The target was a DUF2007 domain-containing protein from Bacteroidota.

Target sequence: MNNEWIVAYTSNNMYKVDLVKGLLLENGIKTEIMNKKDSVFLTGEIELYVHPNDFKKAQRIISERKDIE

Starting nanobody, numbered sequentially along the chain: QVQLVESGGGLVQAGGSLRLSCAVSGRTSSIEHLGWFRQAPGKEREFVAGISVSSGTTYVADSAKGRFTISRDNAKNSVYLQMDSLKPEDTALYYCAALARLPSDDDYPGGRILYWGQGTQVTVSS

Modelled complex:
């Protein structure tokens, strides 16, 4: 079981986070969202996490879609 | 890597108490926060309680305030959730979580890493 997640995208706009989540899922990348309501971890923004093995692929996919930056 | 192993869940009657434990191992020096989340059937996972490693400051969700206490034992690398005055709505799978920060390297430019435990079931009957 893989319990490790690293942040791949951060935004204060949940609509943008959902778009990135959908794009990554289309490419077979599992995601987790930590939003700013979880203030105990003091994230401050909405964070989209991926497994480490997917990070470089996720980063490439996100960087190729300028409309979600 | 960080590993988190929860224990202490079980079946308890309303008004009762349970103490959850989370054993933390691996590369623990980069951990900034430790905490507990829970997920009831059909609901989203929600924050329960957390503690800052550097300051010792604790945070407890409004639904658990006054009833749950988070604490940490540095010598044992463990975090605990003391749960008192339990209610049926506290029934959930409880997860230990660790939020760490990694330095940048060629494969990862730095940032936050989130670790989850496998969870321990708490069931509160009336």
């Amino acid at each position: 079981m893989n319990n490790e997640w690293i942040v791949a995208y951060t935004s204060n706009n949940m609509y943008k986070v959902d778009l990135v989540k959908g794009l990554l899922l289309e490419n077979g990348i599992k995601t987790e969202i930590m939003n700013k309501k979880d203030s105990v971890f003091l994230t401050g923004e909405i964070e989209l996490y991926v497994h480490p093995n997917d990070f470089k692929k996720a980063q490439r996919i996100i960087s190729e879609r300028k409309d979600i930056e | 890597q960080v590993q988190l192993v929860e224990s202490g869940g079980g079946l308890v009657q309303a008004g009762g108490s349970l103490r959850l434990s989370c054993a933390v191992s691996g590369r623990t020096s980069s951990i900034e926060h430790l905490g507990w989340f829970r997920q009831a059937p059909g609901k989203e996972r929600e924050f329960v309680a957390g503690i800052s490693v550097s300051s010792g400051t604790t945070y407890v969700a409004d639904s658990a305030k006054g009833r749950f206490t988070i604490s940490r034992d540095n010598a044992k690398n463990s975090v605990y959730l003391q749960m008192d005055s339990l209610k049926p709505e506290d029934t959930a799978l409880y997860y230990c979580a660790a939020l760490a920060r990694l330095p940048s390297d060629d494969d990862y430019p730095g940032g936050r890493i989130l670790y989850w435990g496998q969870g321990t079931q708490v069931t509160v009957s009336s």

All structures were modelled, and every effect on binding was a computational judgement of the predicted interface rather than a measurement.

Y59H, in CDR2, left predicted binding essentially unchanged. The tyrosine had rested against V40 in a target loop. The histidine variant could not be placed reliably, so its contacts were unknown, and the starting sequence remained the working design.

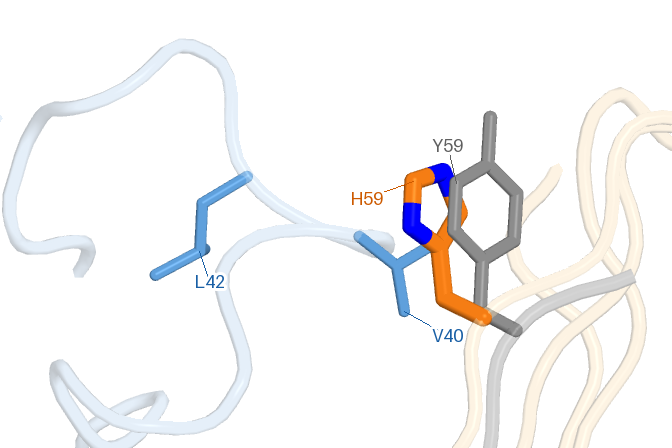
Y59H near target V40 and L42, with the old side chain gray, the new one orange and target residues blue. Only one of the repeated predictions is pictured each time, with dashes for its possible hydrogen bonds; the discussion ignores those that don't recur across predictions.

I113L, in CDR3, improved predicted binding and was carried forward. Both side chains lay against E4 and I6 on a target strand. Leucine branches farther from the backbone and may have fitted this surface more comfortably, although the contacts did not distinguish the two.

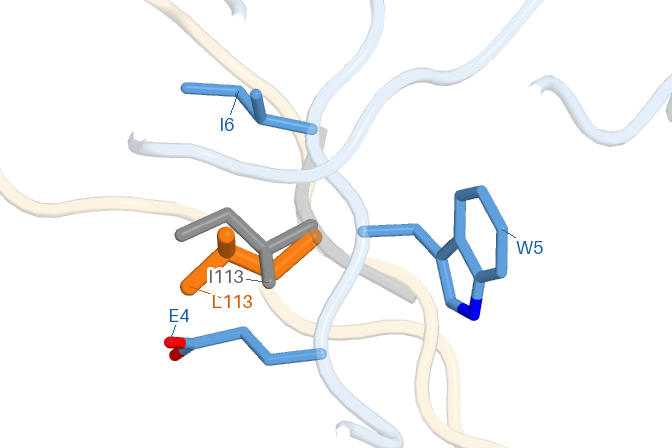
I113L beside target E4, W5 and I6.

With L114I, also in CDR3, computed binding went down, and leucine was retained. L114 had formed a backbone hydrogen bond with target W5 while packing against target M34 and Y49. The isoleucine variant had no dependable placement. Since the residues are isomers, side-chain shape probably mattered here.

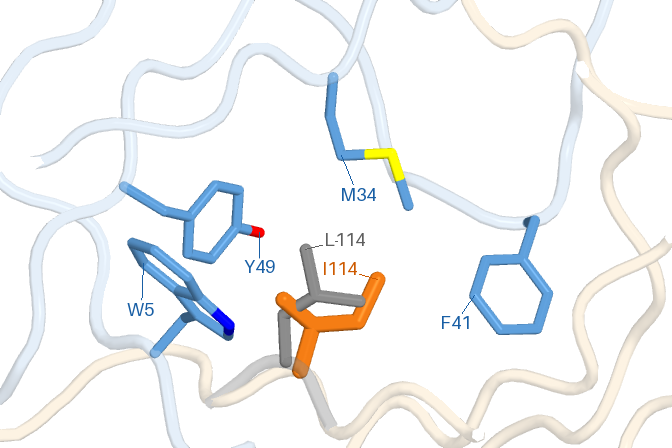
L114I among target W5, M34, F41 and Y49.

G35Q, in CDR1, was predicted to weaken binding greatly and was discarded. The glycine had made no persistent target contact, and the variant's position on the target was uncertain. Glutamine may have crowded the interface or the nanobody itself, but no contact established this.

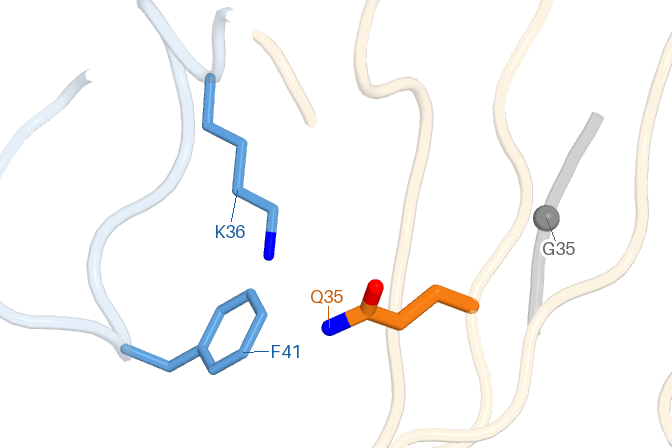
G35Q near target K36 and F41.

L99F, in CDR3, was expected to help and entered the working design. Leucine had packed against target F41, whereas phenylalanine also reached target M34 and L42, plausibly filling this hydrophobic patch more completely. Elsewhere, binder F47 shifted from target V40 to F41, binder Y59 also met F41, and binder Y108 gained a hydrogen bond to the backbone of target P52.

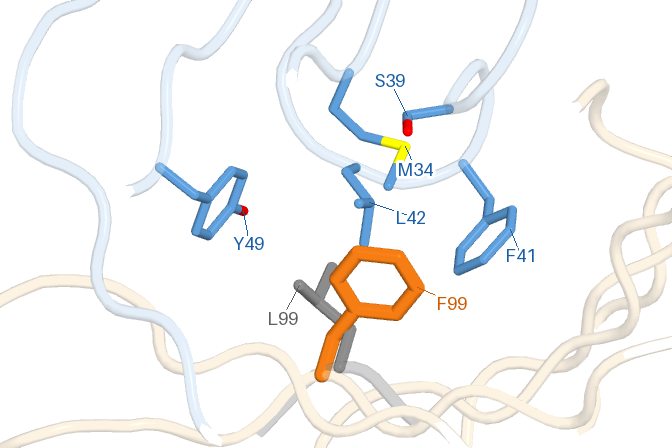
L99F among target M34, S39, F41, L42 and Y49.

L114Y sharply reduced predicted binding and was not kept. Leucine had paired with the backbone of target W5 and leaned on target Y49. No reliable complex emerged with tyrosine, whose rigid, polar-tipped ring may have been a poor match for the space leucine occupied.

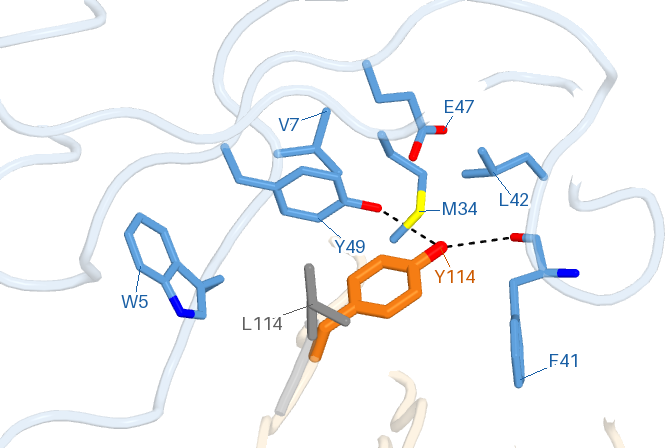
L114Y with target W5, V7, M34, F41, L42, E47 and Y49.

R112Y, in CDR3, was expected to hurt, so arginine stayed. Tyrosine preserved packing on target L42 but lost both the salt bridge to target E47 and the backbone hydrogen bond with target V7. The binder framework gained contacts at target I33, N35 and K36, while binder F47, F99 and L113 lost packing on target D38, M34 and I6, respectively. This suggested a shifted, less favorable fit.

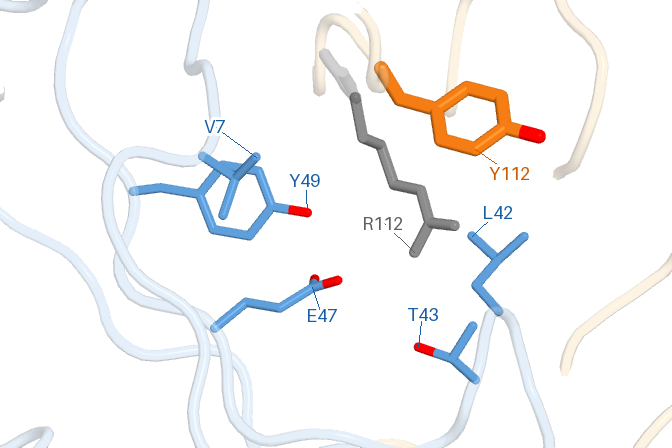
R112Y with target V7, L42, T43, E47 and Y49.

D107Q, in CDR3, made no appreciable difference to computed binding and was not adopted. In the working design, aspartate only grazed target F55 and K56, and glutamine likewise only brushed K56. The negative charge therefore appeared dispensable.

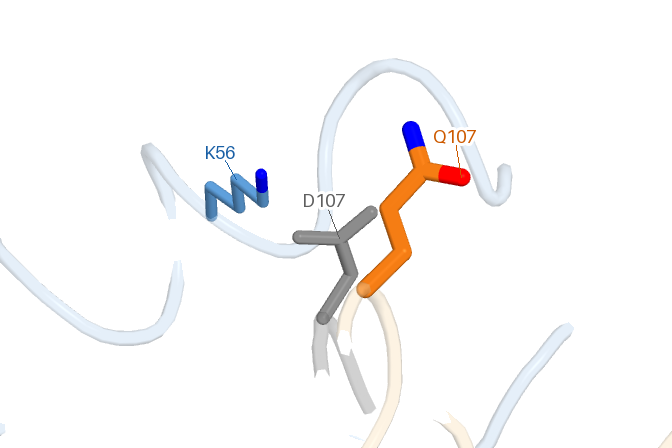
D107Q beside target K56.

H33A/Y108F/P109G, spanning CDR1 and CDR3, raised computed binding and became the working design. Alanine kept the histidine's contact with target F41. F108 gave up the tyrosine's hydrogen bond to the target P52 backbone and instead packed on P52, while still touching target I6 and F55, a nonpolar surface suited to phenylalanine. G109 lost the proline's contact with F55, and binder L102 no longer packed on I6. No single mutation could be credited.

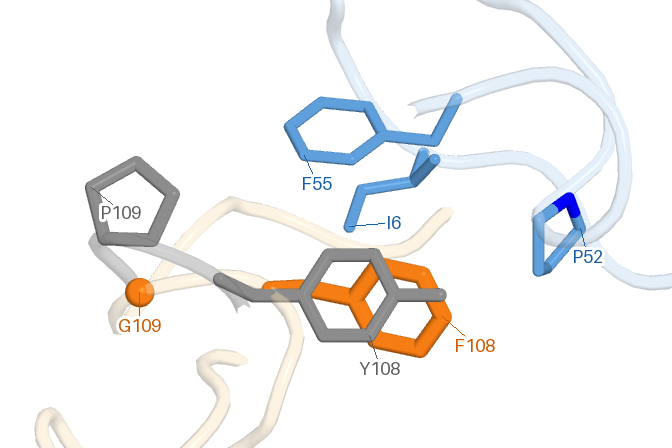
Y108F and P109G with target I6, P52 and F55.

A33P, in CDR1, was predicted to weaken binding, and alanine was kept. Proline maintained the contact with target F41 and added target L42, while binder F47 regained target V40. These gains did not explain the decline, which may instead have reflected proline's constraint on the backbone.

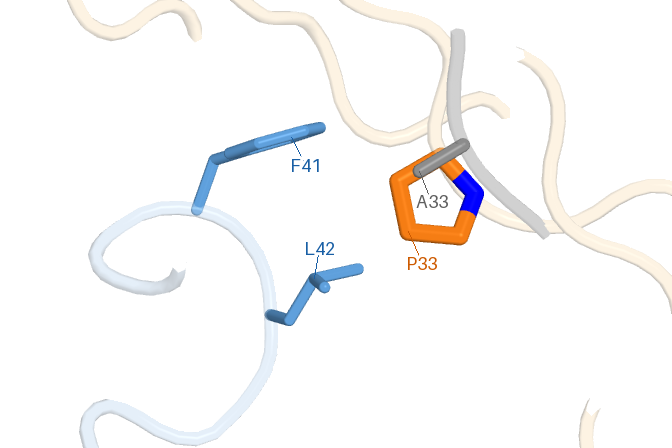
A33P beside target F41 and L42.

Computed binding fell steeply with Y115G, in CDR3, which was rejected. The tyrosine had packed against target N3 and E4 and hydrogen-bonded to E4. Glycine offered no side chain for these interactions and may also have loosened the segment, although the variant's placement was too uncertain to confirm this.

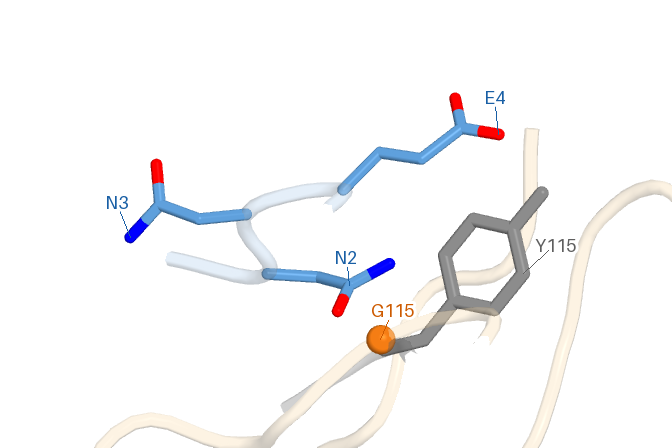
Y115G near target N2, N3 and E4.

R112T/L114P/Y115T greatly reduced predicted binding and was dropped. The original CDR3 residues had supplied backbone bonds to target V7 and W5, the salt bridge to target E47, and contacts with target N3, E4, M34 and Y49. The variant could not be positioned with confidence. Threonine carries no charge and proline lacks the amide hydrogen used in strand pairing, but the individual effects were not separable.

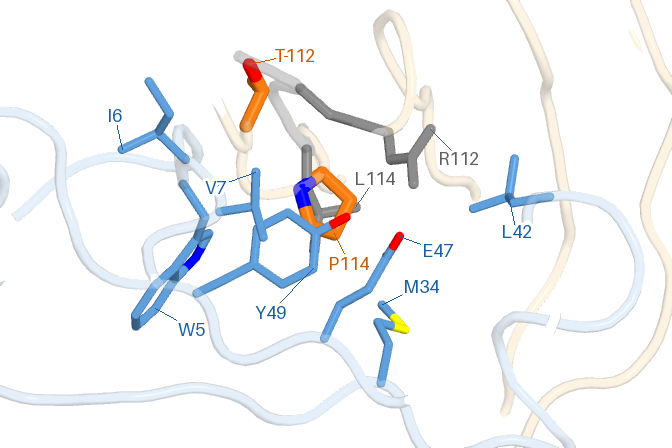
R112T and L114P, laid onto the earlier design's pose, with target W5, I6, V7, M34, L42, E47 and Y49.

L34Y/L113M/L114F was expected to hurt considerably and was set aside. Binder position 34, in CDR1, only skimmed target F41 before and after. M113 extended the leucine's packing from target I6 to E4 and W5. F114 retained the backbone bond to W5 and contacts with target M34 and Y49, and added packing on target W5 and E32. The broader contact did not account for the result; the bulkier residues may have strained the interface or the fold.

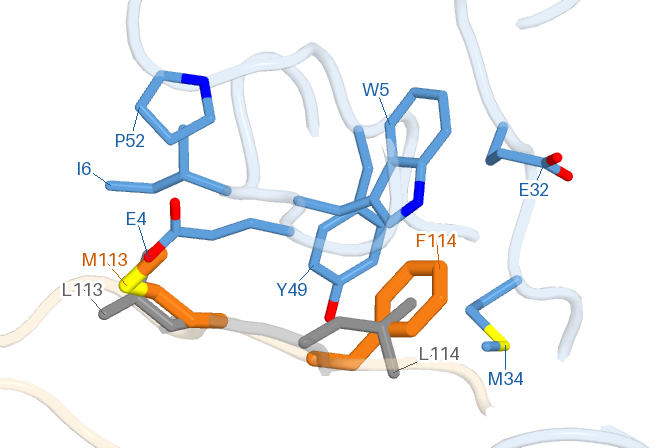
L113M and L114F with target E4, W5, I6, E32, M34, Y49 and P52.

For R112L, predicted binding was much reduced, and the working design stood. Leucine kept the backbone bond with target V7 and packed against that residue, but could not form the salt bridge to target E47. As tyrosine had also lost this bridge, a positive charge appeared important here.

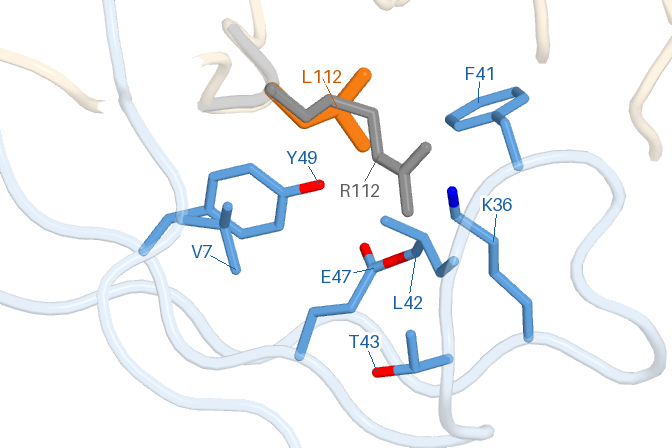
R112L with target V7, K36, F41, L42, T43, E47 and Y49.

R112K/L113F/Y115M lowered computed binding and was not carried forward. Lysine preserved the target V7 backbone bond and E47 salt bridge and added packing on V7, while F113 still lay on target I6. M115 touched target E4 but lost the hydrogen bond to it and the packing on target N3. Those losses were a possible cause, though the other mutations could have contributed.

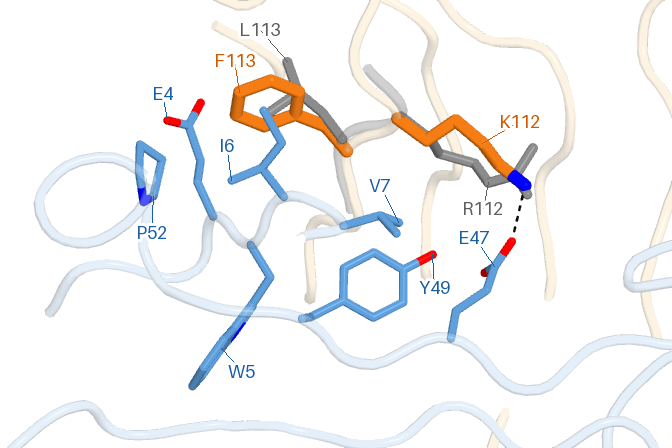
R112K and L113F with target E4, W5, I6, V7, E47, Y49 and P52.

L102P, in CDR3, was predicted to strengthen binding and joined the working design. Leucine had made only glancing contact with target I6, and proline had no consistent target partner, while binder F47 picked up packing on target V40. The benefit was probably indirect, perhaps from stiffening the loop in a suitable shape.

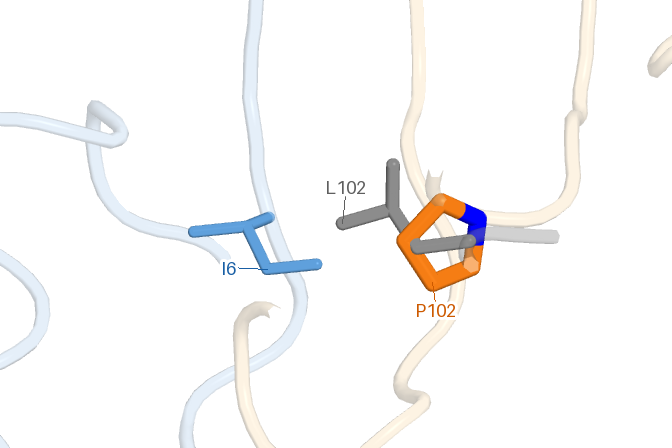
L102P near target I6.

Y115W reduced predicted binding, so tyrosine was retained. Tryptophan still packed on target E4 but no longer hydrogen-bonded to it. Together with the earlier replacements, this suggested that the position needed tyrosine's hydrogen bond as well as its bulk.

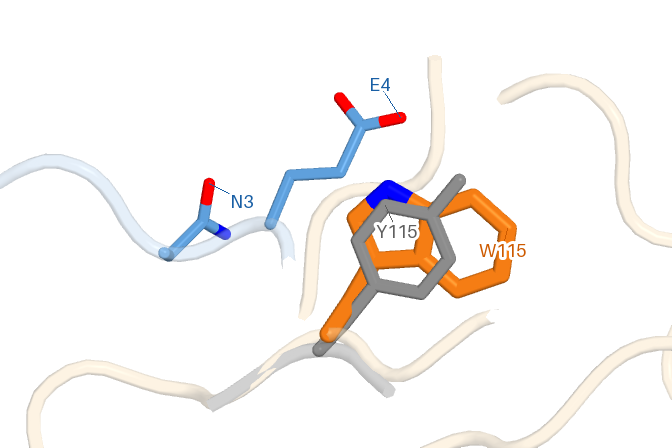
Y115W beside target N3 and E4.

With Y59L/F108Y/L114A, computed binding went down markedly, and the variant was discarded. L59 lost the tyrosine's packing on target F41 and merely brushed target L42, while Y108 kept target I6 and P52 but lost F55. A114 held the backbone bond to target W5 and the contact with Y49, but no longer packed on W5 or target M34. Binder F99 also lost F41, although binder Y115 gained target N3. Thinner hydrophobic packing was a likely explanation, with no one mutation isolated.

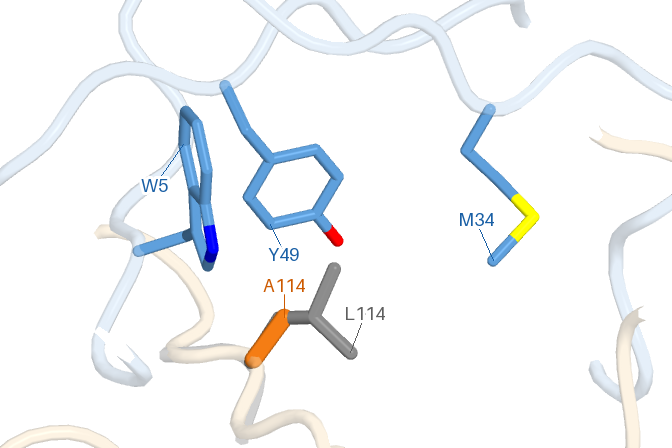
L114A with target W5, M34 and Y49.

The best design overall carried H33A/L99F/L102P/Y108F/P109G/I113L. Its predicted binding was far better than that of the starting nanobody, and its interface was modelled with confidence.

Final sequence: QVQLVESGGGLVQAGGSLRLSCAVSGRTSSIEALGWFRQAPGKEREFVAGISVSSGTTYVADSAKGRFTISRDNAKNSVYLQMDSLKPEDTALYYCAAFARPPSDDDFGGGRLLYWGQGTQVTVSS

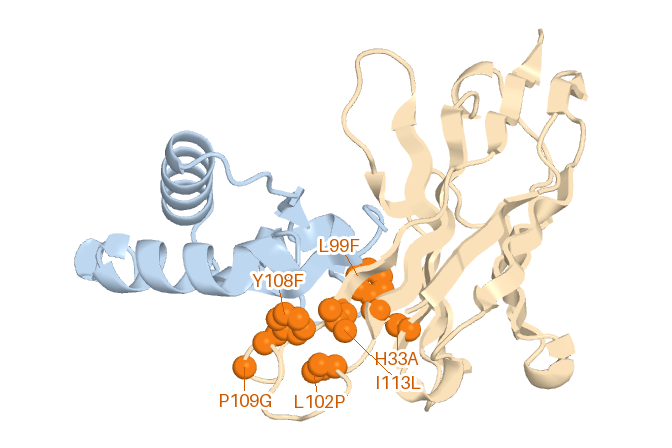
The final complex, with the target pale blue, the binder pale orange and side chains that differ from the start as orange spheres.

The predictions favored a binder whose residues 112–116 ran alongside target N3–V7, held by backbone hydrogen bonds from R112, L114 and W116. Within this stretch they favored a positive charge at 112 for target E47, leucine at 113 over target E4 and I6, leucine at 114 against target W5, M34 and Y49, and tyrosine at 115 to bond with E4.

They also favored aromatic cover for the target's hydrophobic patches, with binder F99 on M34, F41 and L42, supported by binder F37, F47 and Y59 around M34–F41. Binder F108 covered target I6, P52 and F55, though it was introduced only together with A33 and G109. Framework R45 paired with target E32, and proline suited binder position 102 without steadily touching the target.

The predictions disfavored uncharged residues at binder position 112, every tested replacement of L114 or Y115, glutamine at 35 and proline at 33. Added contacts alone did not reliably improve predicted binding.